User: The target is an ASCH domain-containing protein from Fundicoccus ignavus: MADELAHLVLQGKKTGTSSGYELYFLPGETETVPQIGQIDIVLDGREQPVGVIQNIAITVLPFKEVSDEQARKEGEGDLSLDYWRRVHIEFFKPYYAEVNLEFSEETQVLYEEFKVIYPN

The starting binder is a nanobody: EVQLLESGGGEVQPGGSLRLSCAASGFTFSDHTMSWYRQAPGKQREWVSVIVFDWIRNYAESVKGRFTISRDNAKNTLYLQMSSLRAEDTAVYYCTSQEYRGLFSRGGKTYWGQGTLVTVKP

Backbone model:
């Protein structure tokens, strides 16, 4: 799974990722809200660094407003918005419930676009 | 406690040069990605440059060819060599530090320095 996702990123097939915007503001949260220019290290399934990506755009928008293009850039499944929505509802709902929040169509999503800067 | 202390700012004429330094403490310096951001008066903060490990570098288009980022892991210090400075480079420059982390594992925190002012006179 992690090897497959790393491969998609390194091939340029995955250039976007989503997270729950509200989760960055929970008490005790140590992670800073991502921003343009931010670096992430791509790890394989053995946690070895295989690449470096950099954020080139950040968008905060309601879940219902995520576009076909944004879903396609996440590079998963059949690349459809329907697939993206189903997988992300299944992913987000348990996390939001654990912190006494409701995940809904109005929930703010932080959408990051990135490019590979190493290897290049 | 993580600390990032920028220095080297000041006034300079157009076309001049400055070298900014950022002294880091409170973490294992070599394990962090280091960046420069800047914020001009009345404008949003913008990314300027990044160094990952000690050899992967990237720059904003507005500074490519004029700015060089480097680090000295033995001295826990990040540098920004600025040359061919222009009026639009006037800003407070911030050093930032980010722990390396994997894609889809978002456990890291970004730390910010207090900033050092660079003024390029018209």
């Amino acid at each position: 799974m992690a090897d497959e996702l790393a491969h998609l990123v390194l091939q340029g097939k995955k250039t976007g990722t989503s997270s729950g915007y509200e989760l960055y503001f929970l008490p005790g949260e140590t992670e800073t809200v991502p921003q343009i220019g931010q670096i992430d290290i791509v790890l394989d399934g053995r946690e070895q660094p295989v690449g470096v990506i950099q954020n080139i755009a950040i968008t905060v928008l309601p879940f219902k407003e995520v576009s076909d293009e944004q879903a396609r850039k996440e590079g998963e499944g059949d690349l459809s918005l329907d697939y993206w929505r189903r997988v992300h509802i299944e992913f987000f709902k348990p996390y939001y419930a654990e912190v006494n929040l409701e995940f809904s169509e109005e929930t703010q999503v932080l959408y990051e676009e990135f490019k590979v800067i190493y290897p290049n | 406690e993580v600390q990032l202390l920028e220095s080297g700012g000041g006034e300079v004429q157009p076309g001049g040069s400055l070298r900014l330094s950022c002294a880091a403490s409170g973490f294992t310096f070599s394990d962090h990605t280091m960046s420069w951001y800047r914020q001009a008066p009345g404008k949003q903060r913008e990314w300027v440059s990044v160094i990952v490990f000690d050899w992967i570098r990237n720059y904003a288009e507005s500074v490519k060819g004029r700015f060089t980022i480097s680090r000295d892991n033995a001295k826990n210090t990040l540098y920004l060599q600025m040359s061919s400075l222009r009026a639009e480079d006037t800003a407070v420059y911030y050093c930032t530090s980010q722990e390396y982390r994997g894609l889809f594992s978002r456990g890291g925190k970004t730390y910010w320095g207090q900033g050092t002012l660079v003024t390029v006179k018209p």

How does it sit on the target?

Model: With residues numbered sequentially along each chain, not by an antibody scheme, the binder's CDR3 runs along a target strand, where Arg101 and Leu103 make backbone hydrogen bonds with target Ile41. CDR1 and CDR2 cover a hydrophobic patch formed by target Ile39, Val52, Ile117 and Tyr118, while framework aromatics rest against target Gln35, Gly37 and Gln54. Every structure and effect on binding here comes from computation, not experiment. Each trial is compared with the reference, the best design so far.

User: Claim: valine in place of Phe104 makes a better binder. Agree or disagree?

Model: Disagree; it is predicted to bind worse. Phe104 lies against target Leu5 and Lys14, and the variant has no reliable pose to compare. Valine branches close to the backbone, which may restrict how this loop bends.

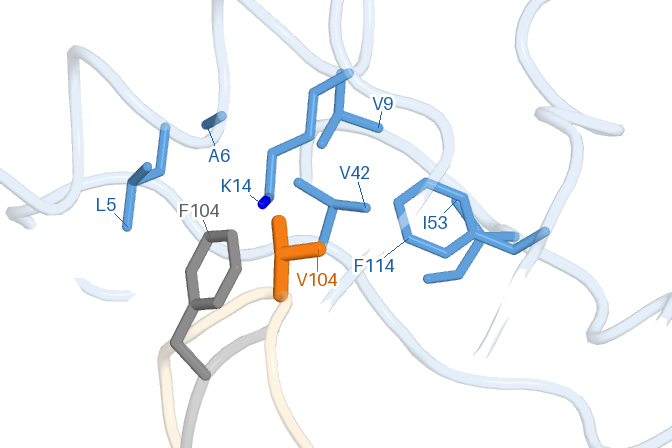
Valine (orange) in place of binder Phe104 (gray), with target residues including Leu5 and Lys14 in blue. Dashes in these pictures mark polar contacts in a single prediction; the description keeps to bonds found in a majority of the models.

User: Does combining valine in place of Leu103, asparagine in place of Arg106 and phenylalanine in place of Gly107 strengthen the hold?

Model: No, predicted binding gets weaker. In the reference, Leu103 nestles against target Val9, Val42 and Ile53, Arg106 meets target Glu31, and Gly107 grazes the same target loop. The variant cannot be placed with confidence, and no single substitution can take the blame.

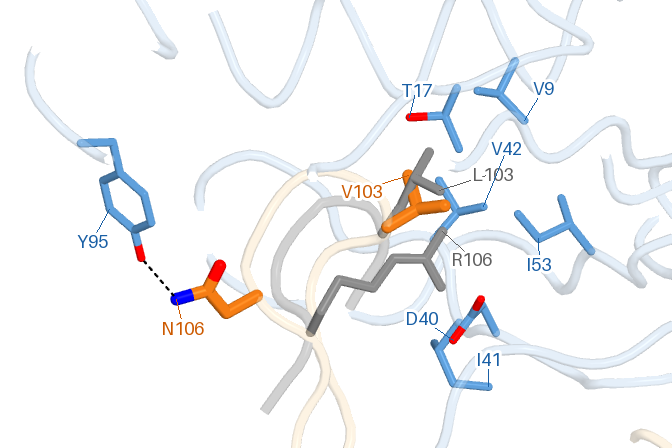
Valine and asparagine in place of binder Leu103 and Arg106, with target Val9, Val42 and Ile53.

User: Is the variant with valine in place of Gly102 going to bind worse?

Model: No, better by prediction, and it becomes the reference. Glycine only brushes target Ile41 and Leu43, whereas valine packs against that leucine. The gain probably comes from covering hydrophobic surface that glycine, lacking a side chain, leaves open.

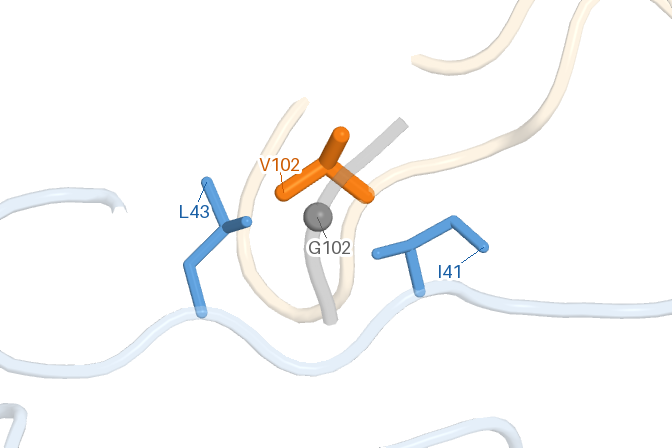
Valine in place of binder Gly102, with target Ile41 and Leu43.

User: Claim: glutamine in place of Asn58 improves on this reference. Agree or disagree?

Model: Disagree; computed binding is far worse. Asn58 hydrogen-bonds to target Gln54 and leans on target Ile117. Glutamine keeps the amide but adds a methylene, so it may overshoot its partner, though there is no dependable pose to confirm that.

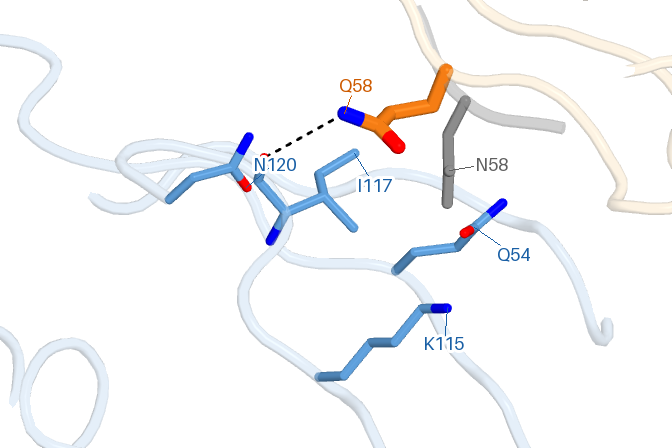
Glutamine in place of binder Asn58, with target Gln54, Lys115 and Ile117.

User: Does the hold strengthen with isoleucine in place of binder Val52, glutamine in place of Asn58 and leucine in place of Gly107?

Model: No, it is predicted to be much weaker. In the reference, binder Val52 touches target Ile39 and Val52, and the backbone of Gly107 now hydrogen-bonds to target Glu31. The variant's contacts are uncertain. Glutamine at 58 is already costly alone, so this trial says little about the other substitutions.

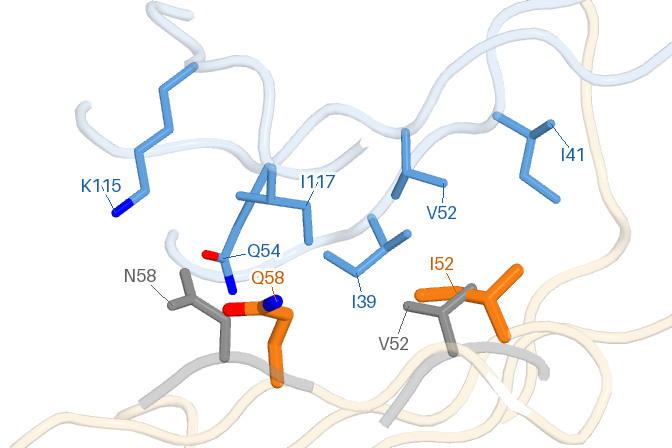
Isoleucine and glutamine in place of binder Val52 and Asn58, with target Ile39, Val52 and Gln54.

User: Will binding be worse with phenylalanine in place of Val50, tyrosine in place of Asn58 and asparagine in place of Thr110?

Model: Yes, far worse in the prediction. Val50 sits on target Ile39, Asn58 bonds to target Gln54, and Thr110 holds target Thr32 through packing and a backbone hydrogen bond. The new rings might crowd the CDR2 face, but no trustworthy pose emerges, and the effects cannot be separated.

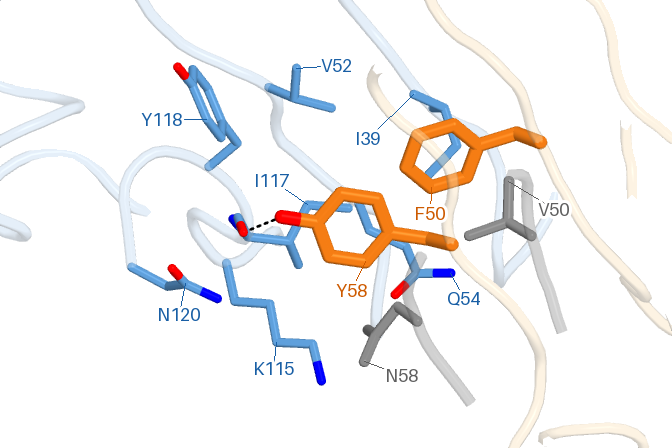
Phenylalanine and tyrosine in place of binder Val50 and Asn58, with target Ile39, Gln54 and Ile117.

User: Claim: aspartate in place of Asn58 gives a better binder. Agree or disagree?

Model: Disagree; it is expected to bind worse. Aspartate forms a salt bridge with target Lys115 but gives up the contacts with target Gln54 and Ile117. Elsewhere, the reference's salt bridges from Arg101 to target Glu31 and from Arg106 to target Glu29 and Glu31 disappear. The new charge pair apparently fails to repay those losses.

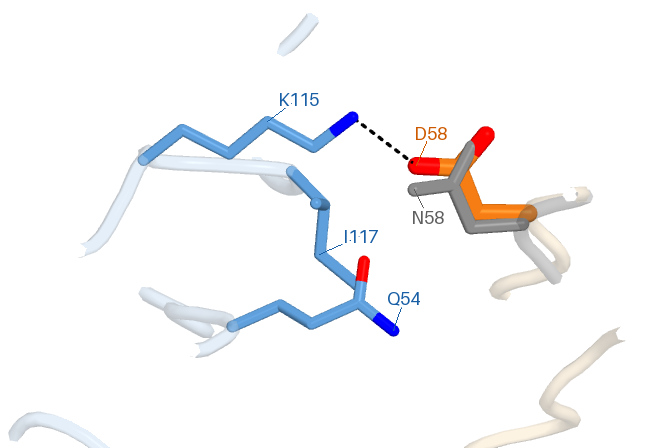
Aspartate in place of binder Asn58, with target Gln54, Lys115 and Ile117.

User: Do tyrosine in place of Asn58, lysine in place of Arg101 and isoleucine in place of Leu103 tighten the grip?

Model: No, modelled binding gets far weaker. Besides the bond from Asn58 to target Gln54, the reference has Arg101 forming salt bridges with target Glu31, Asp40 and Glu112, and Leu103 against target Ile53. Lysine keeps the charge without arginine's broad hydrogen-bonding group, but with combined substitutions and an unsettled pose, the cause stays open.

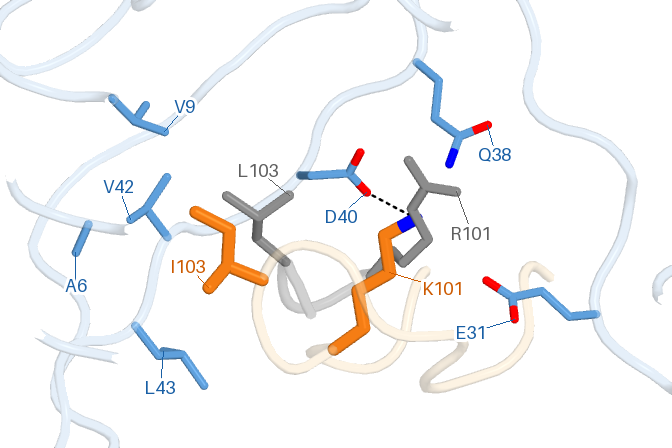
Lysine and isoleucine in place of binder Arg101 and Leu103, with target Val9, Glu31, Asp40 and Val42.

User: Is tyrosine in place of binder Val52 going to make binding worse?

Model: Yes, the predicted loss is large. The binder's valine fits against target Ile39 and Val52, while the variant finds no convincing placement. A long ring with a polar tip is probably too much for this compact hydrophobic contact.

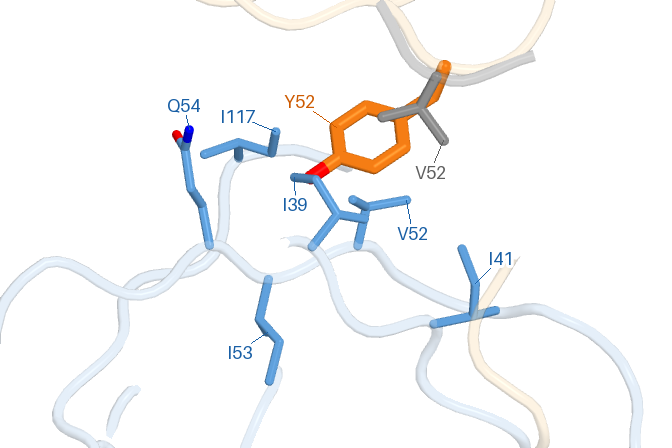
Tyrosine in place of binder Val52, laid onto the earlier design's pose, with target Ile39, Ile41 and Val52.

User: Claim: methionine in place of Arg101 beats the reference. Agree or disagree?

Model: Disagree; it is computed to bind far worse. Arg101 packs against target Pro34 and Asp40 while pairing with the acidic cluster of target Glu31, Asp40 and Glu112. The variant's pose is uncertain, but neutral methionine cannot form salt bridges, which likely explains the drop.

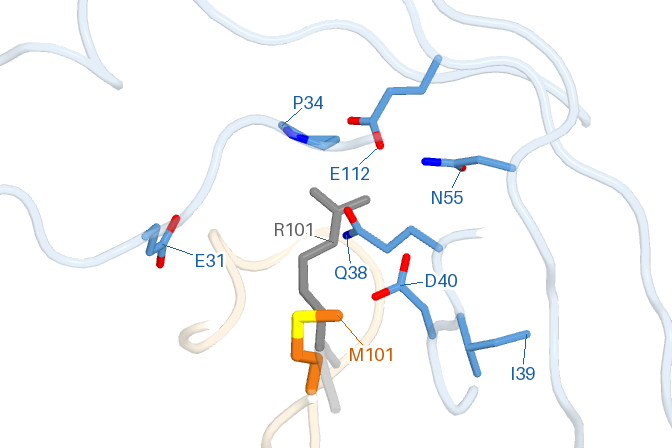
Methionine in place of binder Arg101, with target Glu31, Asp40 and Glu112.

User: Does valine in place of Asn58 strengthen binding?

Model: No, predicted binding falls sharply. No clear pose results, and valine's side chain cannot replace the hydrogen bond to target Gln54. Since glutamine and aspartate also lose, the site seems to favor a neutral amide of asparagine's length.

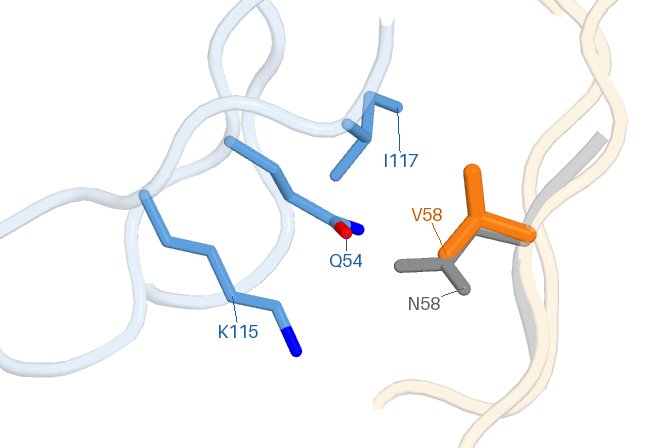
Valine in place of binder Asn58, laid onto the earlier design's pose, with target Gln54, Lys115 and Ile117.

User: Is the variant with glycine in place of Phe104 going to bind worse?

Model: No, it is predicted to bind better, so Gly104 joins Val102 in the reference. The ring's contacts with target Leu5 and Lys14 vanish, and glycine makes no lasting contact itself, but binder Gly108 gains a backbone hydrogen bond with target Thr32. Given valine's loss here, backbone freedom may matter more than side-chain packing at this position.

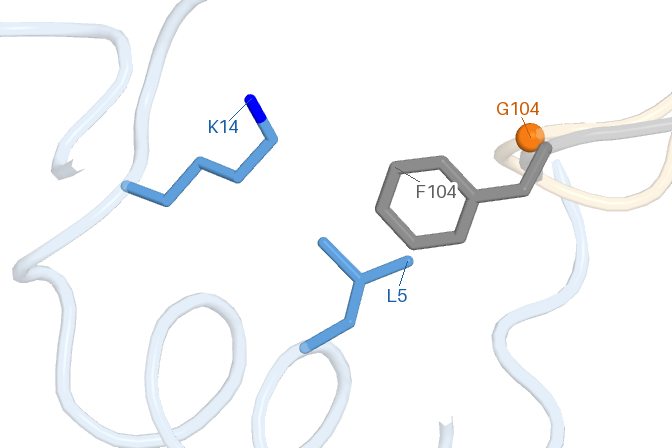
Glycine in place of binder Phe104, with target Leu5 and Lys14.

User: Claim: glycine in place of Tyr100 makes a better binder. Agree or disagree?

Model: Disagree; modelled binding is far worse. Tyr100 only skims target Ile41 in the reference, and glycine skims target Ile41 and Leu43, so local contacts explain little. Farther off, Asn58 loses target Ile117, Gln98 loses target Gln38, and Arg101 loses its salt bridge to target Glu31. Tyrosine may help keep CDR3 in shape and the binder seated.

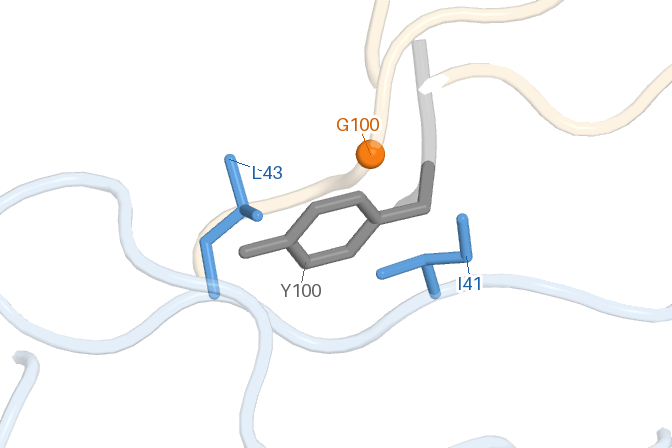
Glycine in place of binder Tyr100, the old binder laid onto the new pose, with target Ile41 and Leu43.

User: Do isoleucine in place of Thr33, phenylalanine in place of Leu103 and arginine in place of Lys109 strengthen the hold?

Model: Yes, predicted binding strengthens, and all three enter the reference. Ile33 and Arg109 keep their predecessors' partners, target Ile39 and Thr30 respectively. Where Leu103 touches target Leu5 and Ile53, phenylalanine also reaches target Val9, Lys14, Thr17, Asp40, Val42 and Phe114, retaining the backbone bond to target Ile41. Filling this largely hydrophobic pocket plausibly helps, though the trial does not isolate it.

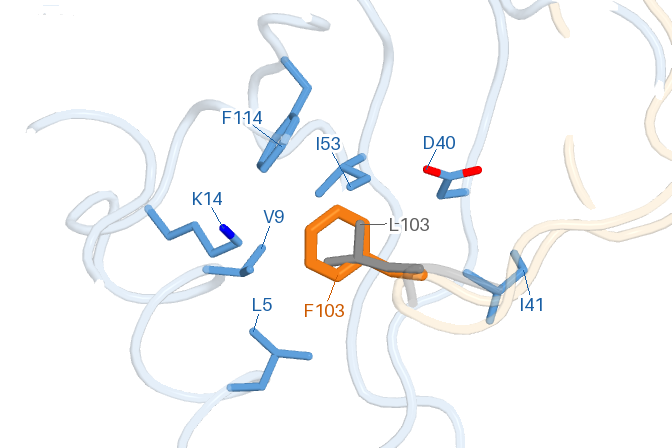
Phenylalanine in place of binder Leu103, with target Leu5, Val9, Ile53 and Phe114.

User: Will isoleucine in place of Val50 make binding worse?

Model: Yes, far worse by computation. Val50 rests on target Ile39, and the variant cannot be reliably positioned. Isoleucine is just as nonpolar in kind and only one carbon larger, which suggests very little spare room here.

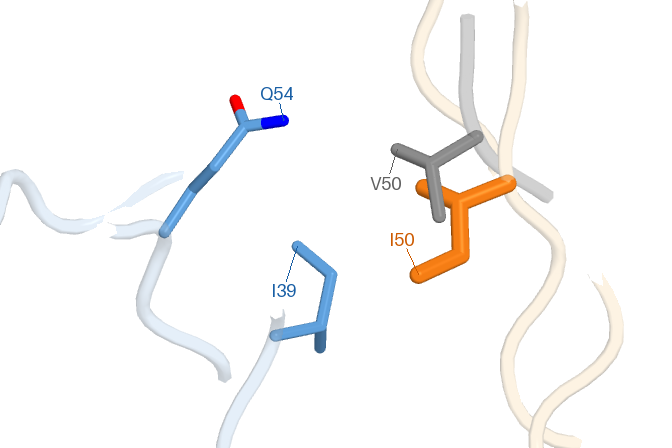
Isoleucine in place of binder Val50, with target Ile39 and Gln54.

User: Claim: isoleucine in place of Thr28 improves the binder. Agree or disagree?

Model: Disagree; predicted binding is about equal, and the reference keeps threonine. Neither side chain at this CDR1 position stays in touch with the target, so the added hydrophobic surface presumably has nothing to cover.

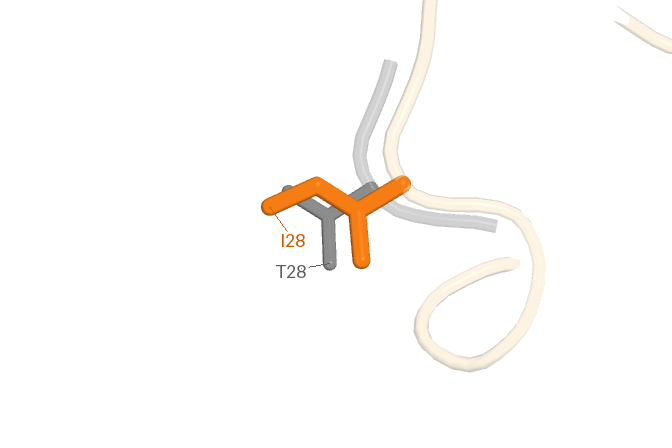
Isoleucine in place of binder Thr28, with no target residue near enough to draw.

User: Is the variant with isoleucine in place of Phe103 going to bind worse?

Model: Yes, it is expected to bind worse, so phenylalanine stays. Isoleucine keeps the backbone bond to target Ile41 and still touches target Val42, Ile53 and Phe114, but misses the rest of the pocket. Binder Tyr37 also loses its packing against target Gln35. This single substitution supports the inference that the ring contributes by filling the pocket.

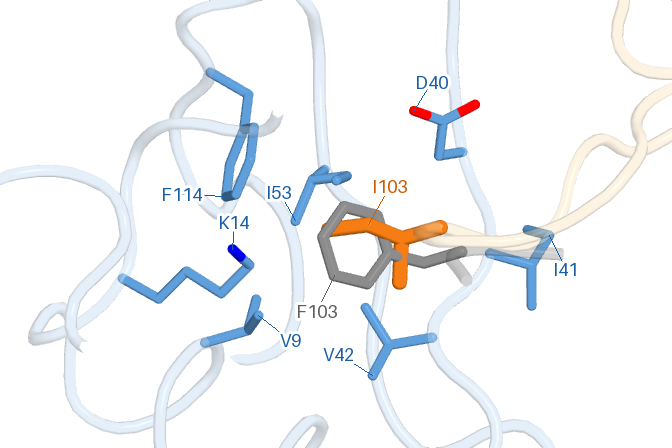
Isoleucine in place of binder Phe103, with target Val9, Val42, Ile53 and Phe114.

User: Which design comes out best overall?

Model: The one carrying Ile33, Val102, Phe103, Gly104 and Arg109: EVQLLESGGGEVQPGGSLRLSCAASGFTFSDHIMSWYRQAPGKQREWVSVIVFDWIRNYAESVKGRFTISRDNAKNTLYLQMSSLRAEDTAVYYCTSQEYRVFGSRGGRTYWGQGTLVTVKP

It is predicted to bind far better than the starting design, with moderate confidence in the modelled interface.

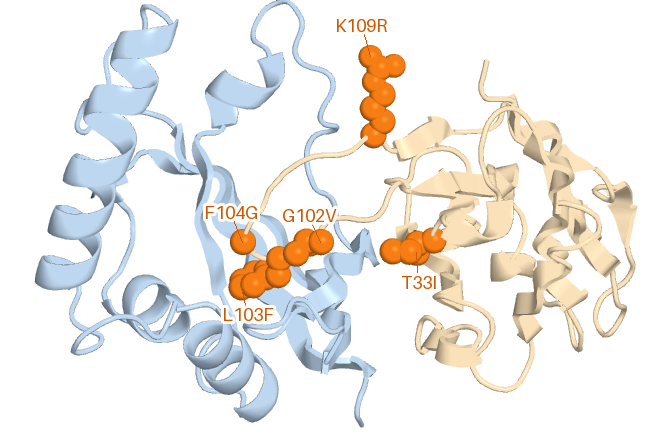
The whole final complex, with the target pale blue, the binder pale orange and side chains that differ from the start as orange spheres.

User: What does this target want from a binder?

Model: The predictions favor a CDR3 whose backbone pairs with target Ile41 and Thr32. Along it, they favor arginine at 101 for the acidic patch around target Asp40 and Glu112, a small hydrophobic side chain at 102 against target Leu43, and phenylalanine at 103 to fill the pocket between helix and strands. Tyrosine at 100 and glycine at 104 seem to serve the loop's shape, one through support and the other through flexibility.

On the CDR2 face, they favor compact valines at binder positions 50 and 52 over target Ile39, and asparagine at 58 to hydrogen-bond with target Gln54. Binder Ile33 and Arg109 are compatible, but their individual value is untested, as is that of the contacting aromatics Tyr37, Trp47, Trp55 and Trp112.

The predictions argue against extra bulk at binder positions 50 and 52, a longer, charged or nonpolar replacement at 58, glycine at 100, loss of the charge at 101, and side chains that branch next to the backbone at 103 or 104.